Mutations in a minibinder against a Flavobacterium aldolase/adducin domain protein

The target is a class II aldolase/adducin N-terminal domain-containing protein from Flavobacterium, possibly represented here by a single domain. The site is mostly helical, with adjoining loops, and mixes aromatic, aliphatic and polar side chains.

Target sequence: MYNLHYHIYQLPQPDIHKKGWYSFCLFNDTSGKSALLLLDASSVEIPKGLNEGIVFSVQEDQLPNQVKESLKKYPLFYQNGHGPFVLGAAQQSDVKKLFEKIGSQINTSYIYKDYLLANFALQLIHFGIKHFVLANAL

Starting binder, 76 residues: PSEEKVEKIVKEFLDLAKEKYGVEFSEDVKKKLRKIASDMKDELDDIEMYFFVNQQLSKYTDNGEYIEKVLYELVN

Structure prediction before any mutation:
């Protein structure tokens, strides 16, 4: 089912990332390890070799303005030289569960679906901050 | 979370925002928040509910920076 503000894609796909959208990519790197990649809404640039995985994309207007301002402060996005972030087993399990929740909801008629999908996007962002920004600051 | 836990989460969030950062919300906003959080309670676990409360309150204030701080204090 098509959603105007949220998309989920299986890789490979052409044009997986569009300006005006944040994208979250769960994929296997060239060594076979799970990795998480965050793509910023300001650029269409993506890394080469995204050939197997899942992409969740969120139109930027679905996130609160202060969240978008906070995202500029954190070294999370590929377009700013950060990631992909290799996931340990527990991290992979946690991220996979979020992508599974997104997939189960994106095609429903639940009246609060958009709020739920935005919540899952915020959790992916928080996951990235907690594990790849704040953990390194200590 | 149960109805009681939802009320506790909402109260904790609102109290900390007011007491520590001086950020308050109208009774209309609080009523809307409690309604939608209750409607969502079976779709979210406790941590997800904290993120949801942040999401909703951030729509009604220019002080979202402080609302984000409240979120991290309550979930970390």
């Amino acid at each position: 089912m098509y959603n105007l503000h949220y998309h989920i894609y299986q890789l490979p796909q052409p044009d997986i990332h569009k300006k005006g959208w944040y994208s979250f990519c769960l994929f296997n790197d060239t060594s076979g390890k799970s990795a998480l990649l965050l793509l910023d809404a300001s650029s269409v640039e993506i890394p080469k070799g995204l050939n197997e995985g899942i992409v969740f994309s969120v139109q930027e207007d679905q996130l609160p303005n202060q969240v978008k301002e906070s995202l500029k402060k954190y070294p999370l996005f590929y377009q700013n030289g950060h990631g992909p972030f290799v996931l340990g087993a527990a991290q992979q399990s946690d991220v996979k569960k979020l992508f599974e929740k997104i997939g189960s909801q994106i095609n429903t008629s639940y009246i609060y679906k958009d709020y739920l999908l935005a919540n899952f996007a915020l959790q992916l962002i928080h996951f990235g901050i907690k594990h790849f920004v704040l953990a390194n600051a200590l | 979370p149960s109805e009681e836990k939802v009320e506790k989460i909402v109260k904790e969030f609102l109290d900390l925002a007011k007491e520590k950062y001086g950020v308050e919300f109208s009774e209309d906003v609080k009523k809307k928040l409690r309604k939608i959080a209750s409607d969502m309670k079976d779709e979210l676990d406790d941590i997800e509910m904290y993120f949801f409360v942040n999401q909703q309150l951030s729509k009604y204030t220019d002080n979202g920076e402080y609302i984000e701080k409240v979120l991290y204090e309550l979930v970390n």

All structures, and all judgments of whether binding rises, falls or holds, come from computation rather than measurement. Each variant is compared with the parent sequence, the best design up to that point. Mutations are always in the binder. The starting design cannot be placed reliably on the target, so its residues have no assignable contacts.

The first variant, L44→Q, makes a loop leucine polar. It is predicted to diminish binding. Placement stays uncertain, so contacts offer no explanation.

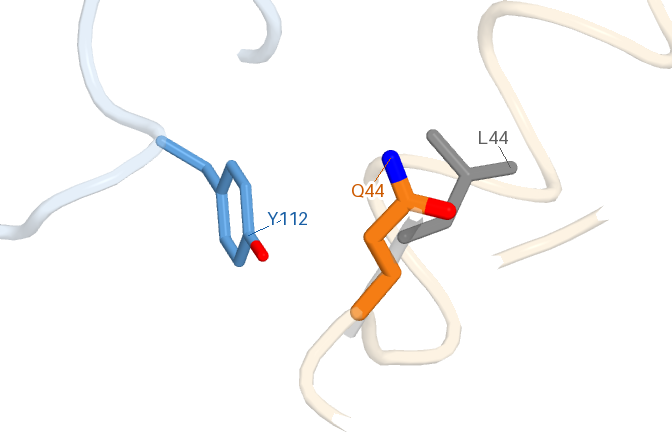
L44→Q near target Y112, with the old binder overlaid on the new pose; in close-ups, old side chains are gray, new ones orange and target residues blue. Each close-up shows one of several predicted models, with close polar atoms joined by dashes; the text counts only contacts that most of the models share.

A37→G/S58→P alters helices 2 and 3, at residues with no known partners. Predicted binding falls, and the pose remains unresolved. Glycine and proline both tend to destabilize helices, so either could be responsible.

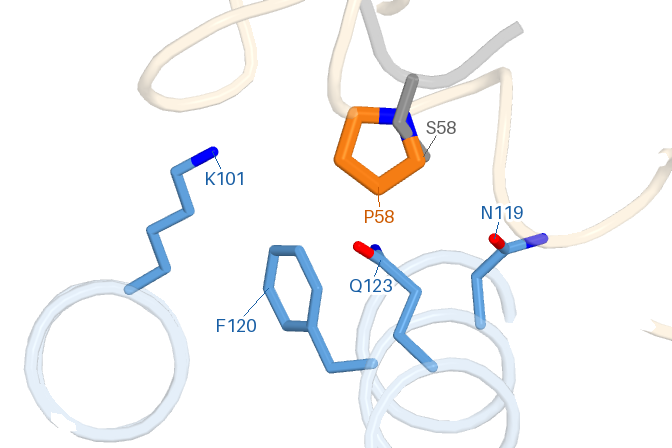
S58→P with target K101, N119, F120 and Q123, the old binder overlaid on the new pose.

E43→Q/D45→Y removes acidic side chains from helix 2 and the following loop, neither with defined contacts. This pair is expected to diminish binding. No dependable interface emerges to show why.

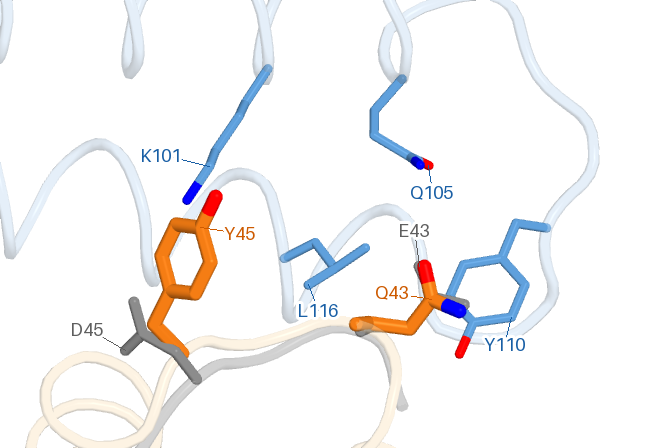
E43→Q/D45→Y with target K101, Q105, Y110 and L116.

N76→D adds a negative charge at the C-terminal residue, whose partners are undefined. Predicted binding is essentially unchanged, and the parent sequence stays. The aspartate only grazes target H126 and K130, probably too lightly to matter.

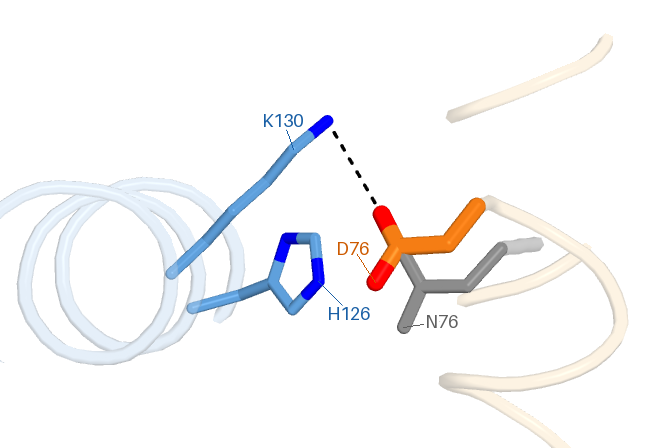
N76→D with target H126 and K130.

I36→S/D39→M replaces a hydrophobic and an acidic residue in helix 2, again without assigned contacts. The prediction is diminished binding. With the binding mode still unsettled, the cause is unclear.

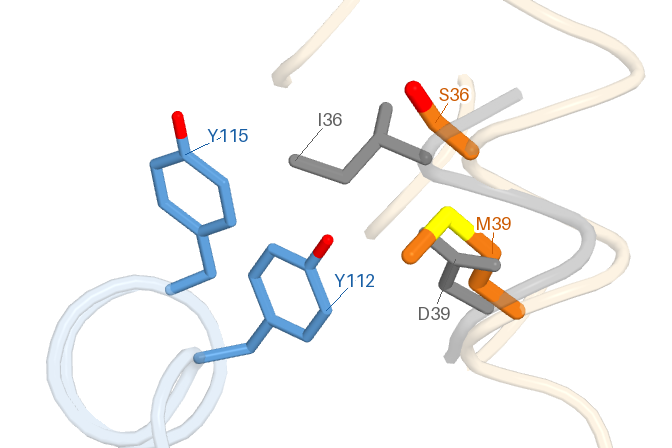
I36→S/D39→M with target Y112 and Y115.

F52→Y adds a hydroxyl to a helix 3 ring with no established partner. This is predicted to diminish binding, for reasons the uncertain pose cannot reveal.

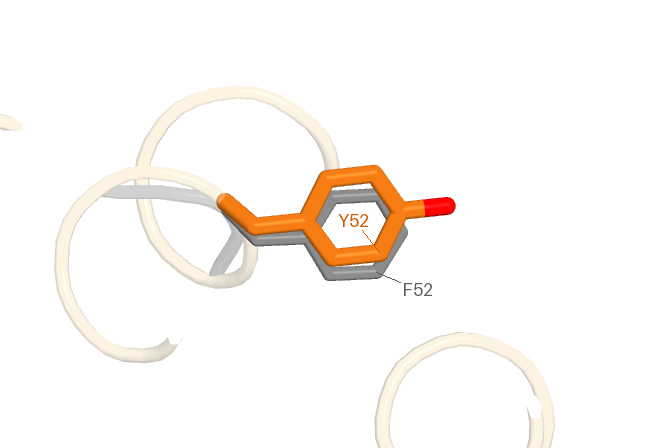
F52→Y, the old binder overlaid on the new pose, with no target residue close enough to draw.

Q56→F exchanges a helix 3 amide, likewise without known contacts, for an aromatic ring. It is predicted to boost binding and becomes the parent sequence. The binder now has a defined pose, with F56 against target Y115. Contact between the rings plausibly helps it settle.

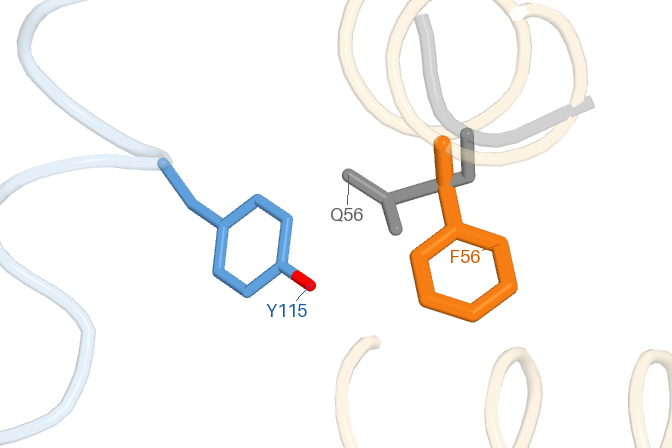
Q56→F with target Y115.

Q55→K/S58→K places lysines in helix 3, where Q55 lies against target Y115, A118 and L122, and S58 meets target P64. Predicted binding drops sharply. The defined pose is lost, perhaps because this largely nonpolar surface accommodates charge poorly, although the two mutations cannot be separated.

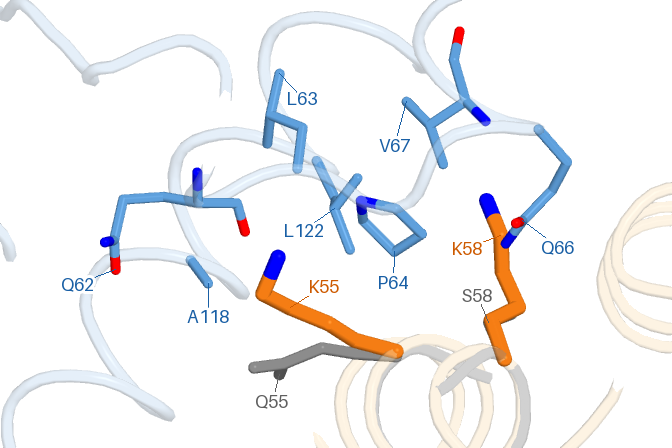
Q55→K/S58→K overlaid on the earlier design's pose, with target residues including P64, V67, A118 and L122.

In E43→K/N54→F, the helix 2 glutamate being replaced touches target Y110 and L116, while the helix 3 asparagine just brushes target L122. The pair is predicted to boost binding and is carried forward. K43 retains Y110, and F54 reaches target V67. In the binder's helix 4, I67 meets target Q66, E68 forms a salt bridge with target K73, and the L74 contact with target H126 is a new backbone hydrogen bond, though Y72 leaves that histidine. Added hydrophobic contact may help, but neither mutation is tested alone.

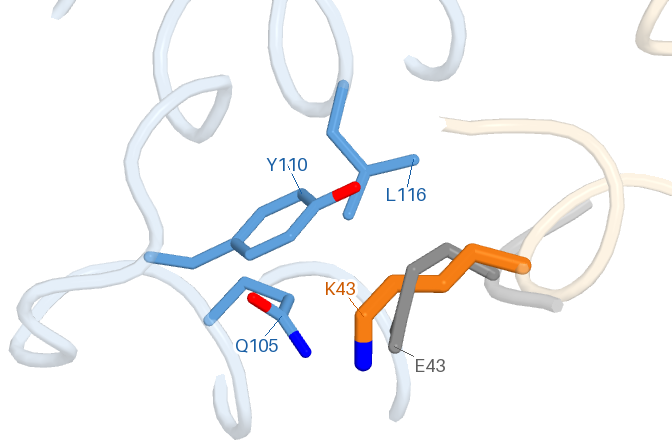
E43→K with target Q105, Y110 and L116.

E48→D/S58→V changes helix 3. E48 forms a salt bridge with target K101, a backbone hydrogen bond with N119 and a hydrogen bond with Q123, while binder S58 rests against target P64. Predicted binding rises, making this the parent sequence. D48 preserves those polar bonds, and binder D45 also pairs with K101. V58 covers target P64 and V67, and both it and binder T61 gain backbone hydrogen bonds with target Q66, while some helix 4 contacts lapse. Better charge pairing, a more hydrophobic residue 58, or both could account for the gain.

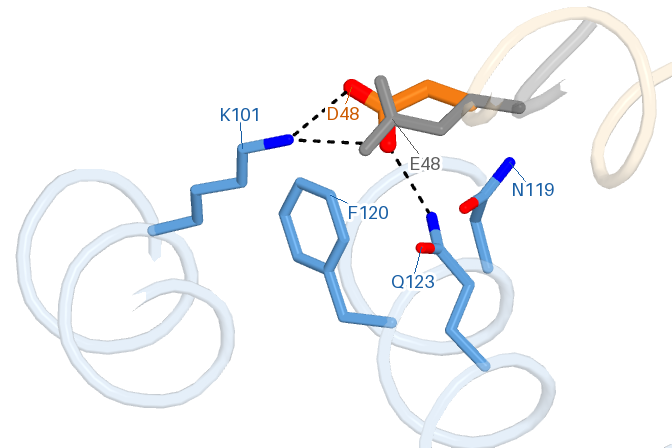
E48→D with target K101, N119, F120 and Q123.

K59→L/L71→A spans helices 3 and 4. K59 touches target P64 and hydrogen-bonds to Y115; binder L71 contacts target I129 and has a backbone hydrogen bond with H126. Together the mutations are predicted to diminish binding. L59 keeps only P64, and A71 hardly reaches H126. The lost bonds and smaller side chain at 71 likely outweigh new contacts between binder V75 and target K130.

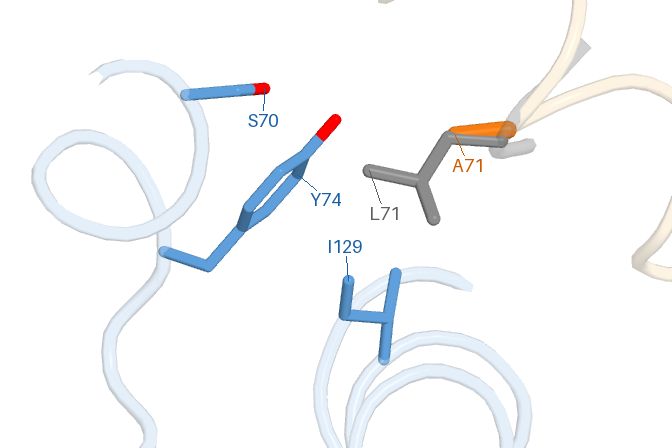
L71→A with target S70, Y74 and I129.

L71→F/V75→S enlarges that same leucine and replaces a helix 4 valine lying against target H126. Binding is predicted to hold steady, and the parent sequence is retained. F71 spreads across target I125, H126 and I129, but S75 makes only glancing contact, and binder Y72 loses target Y74 and I129. Gains and losses may cancel.

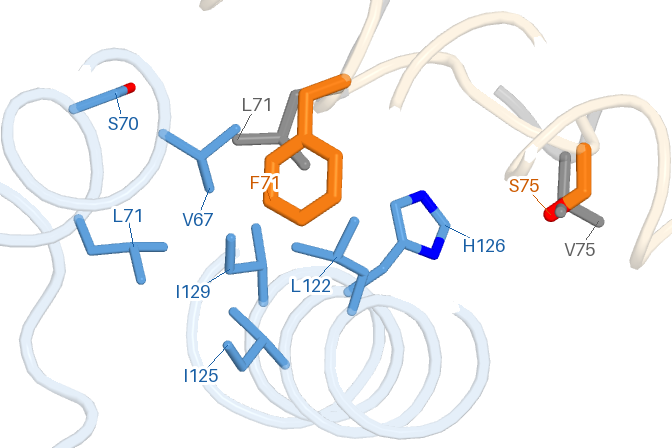
L71→F/V75→S with target residues including L122, I125, H126 and I129.

Q55→E charges a helix 3 side chain that hydrogen-bonds to the backbone of target Y115 and contacts N119 and L122. It is predicted to diminish binding greatly. E55 lies against target Y115, A118 and L122 without that bond, and binder V58 and T61 lose their bonds to target Q66. A carboxylate cannot donate to a backbone carbonyl and is costly to bury. Together with the earlier lysine variant, this suggests that position 55 needs a neutral side chain.

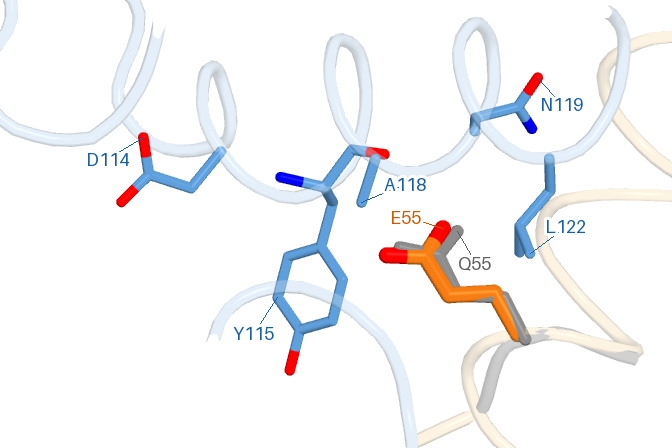
Q55→E with target D114, Y115, A118, N119 and L122.

K43→E/D48→E restores two starting residues. Binder K43 currently touches target Y110 and L116, and binder D48 bonds with target K101, N119 and Q123. Predicted binding declines. Both glutamates keep these partners, but the salt bridge from binder D45 to K101 disappears, and contacts shift elsewhere. The shorter acid at 48 may let D45 share the lysine, though position 43 could also contribute.

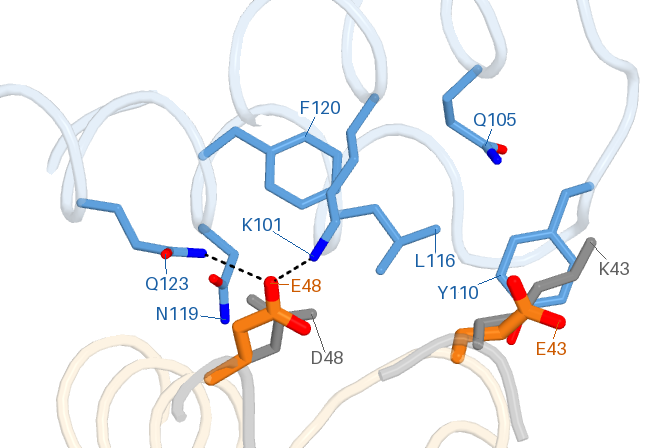
K43→E/D48→E with target K101, Y110, L116, N119 and Q123 among the residues drawn.

I47→Q replaces a helix 3 residue that only skims target Q123. No appreciable change in binding is predicted, and the mutation is not kept. Q47 hydrogen-bonds to Q123, perhaps gaining little over bonding to water.

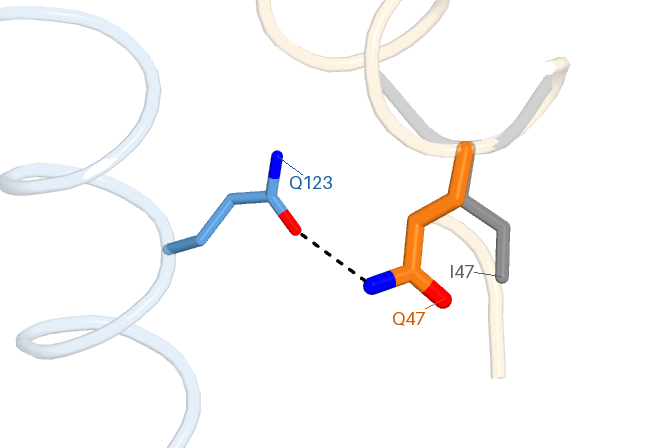
I47→Q with target Q123.

N63→K alters a loop residue with no persistent target contact. It is predicted to boost binding and is adopted. K63 also stays clear of the target, so the effect is presumably indirect. Binder F54 gains target L122, and binder E65 and E68 form hydrogen bonds with target Q66, while V58 and K59 give up some contacts.

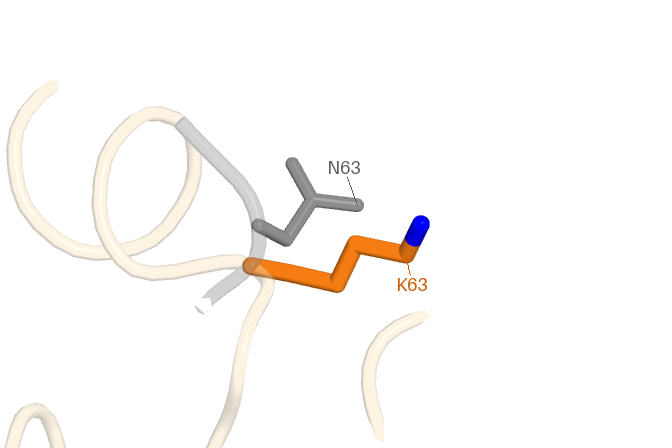
N63→K, with no target residue close enough to draw.

The best design carries E43→K/E48→D/N54→F/Q56→F/S58→V/N63→K. It has a confidently modelled interface and is predicted to bind far better than the start.

Final binder: PSEEKVEKIVKEFLDLAKEKYGVEFSEDVKKKLRKIASDMKDKLDDIDMYFFVFQFLVKYTDKGEYIEKVLYELVN

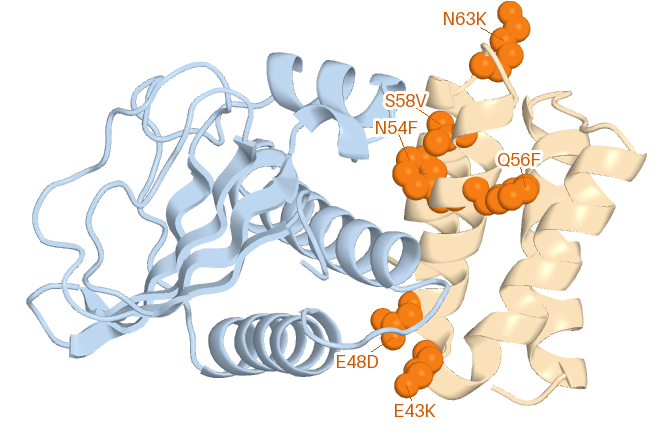
The final complex, with the target pale blue, the binder pale orange and side chains that differ from the start as orange spheres.

The predictions favor a binder that covers target Y110, Y112, Y115 and L116 with hydrophobic or long side chains, here I36, M40, K43, L44 and F52, while binder D39 hydrogen-bonds to Y112. Target K101 suits acids at binder 45 and 48, with aspartate at 48 also bonding to target N119 and Q123. Binder 55 is best kept a neutral amide that can reach the target Y115 backbone. Aromatic rings at binder 51 and 54 and valine at 58 cover target L122, H126, V67 and P64. In helix 4, binder E65 and E68 hydrogen-bond to target Q66, and Y72 and V75 lie against target H126. F56 and K63 each improve predicted binding when introduced alone, though neither is among the final contacts.

Above all, the predictions disfavor charge at binder 55. They also weigh against polar replacements at 44 and 52 and, less certainly because the mutations came in pairs, against helix-breaking residues, lysine at 58 and alanine at 71.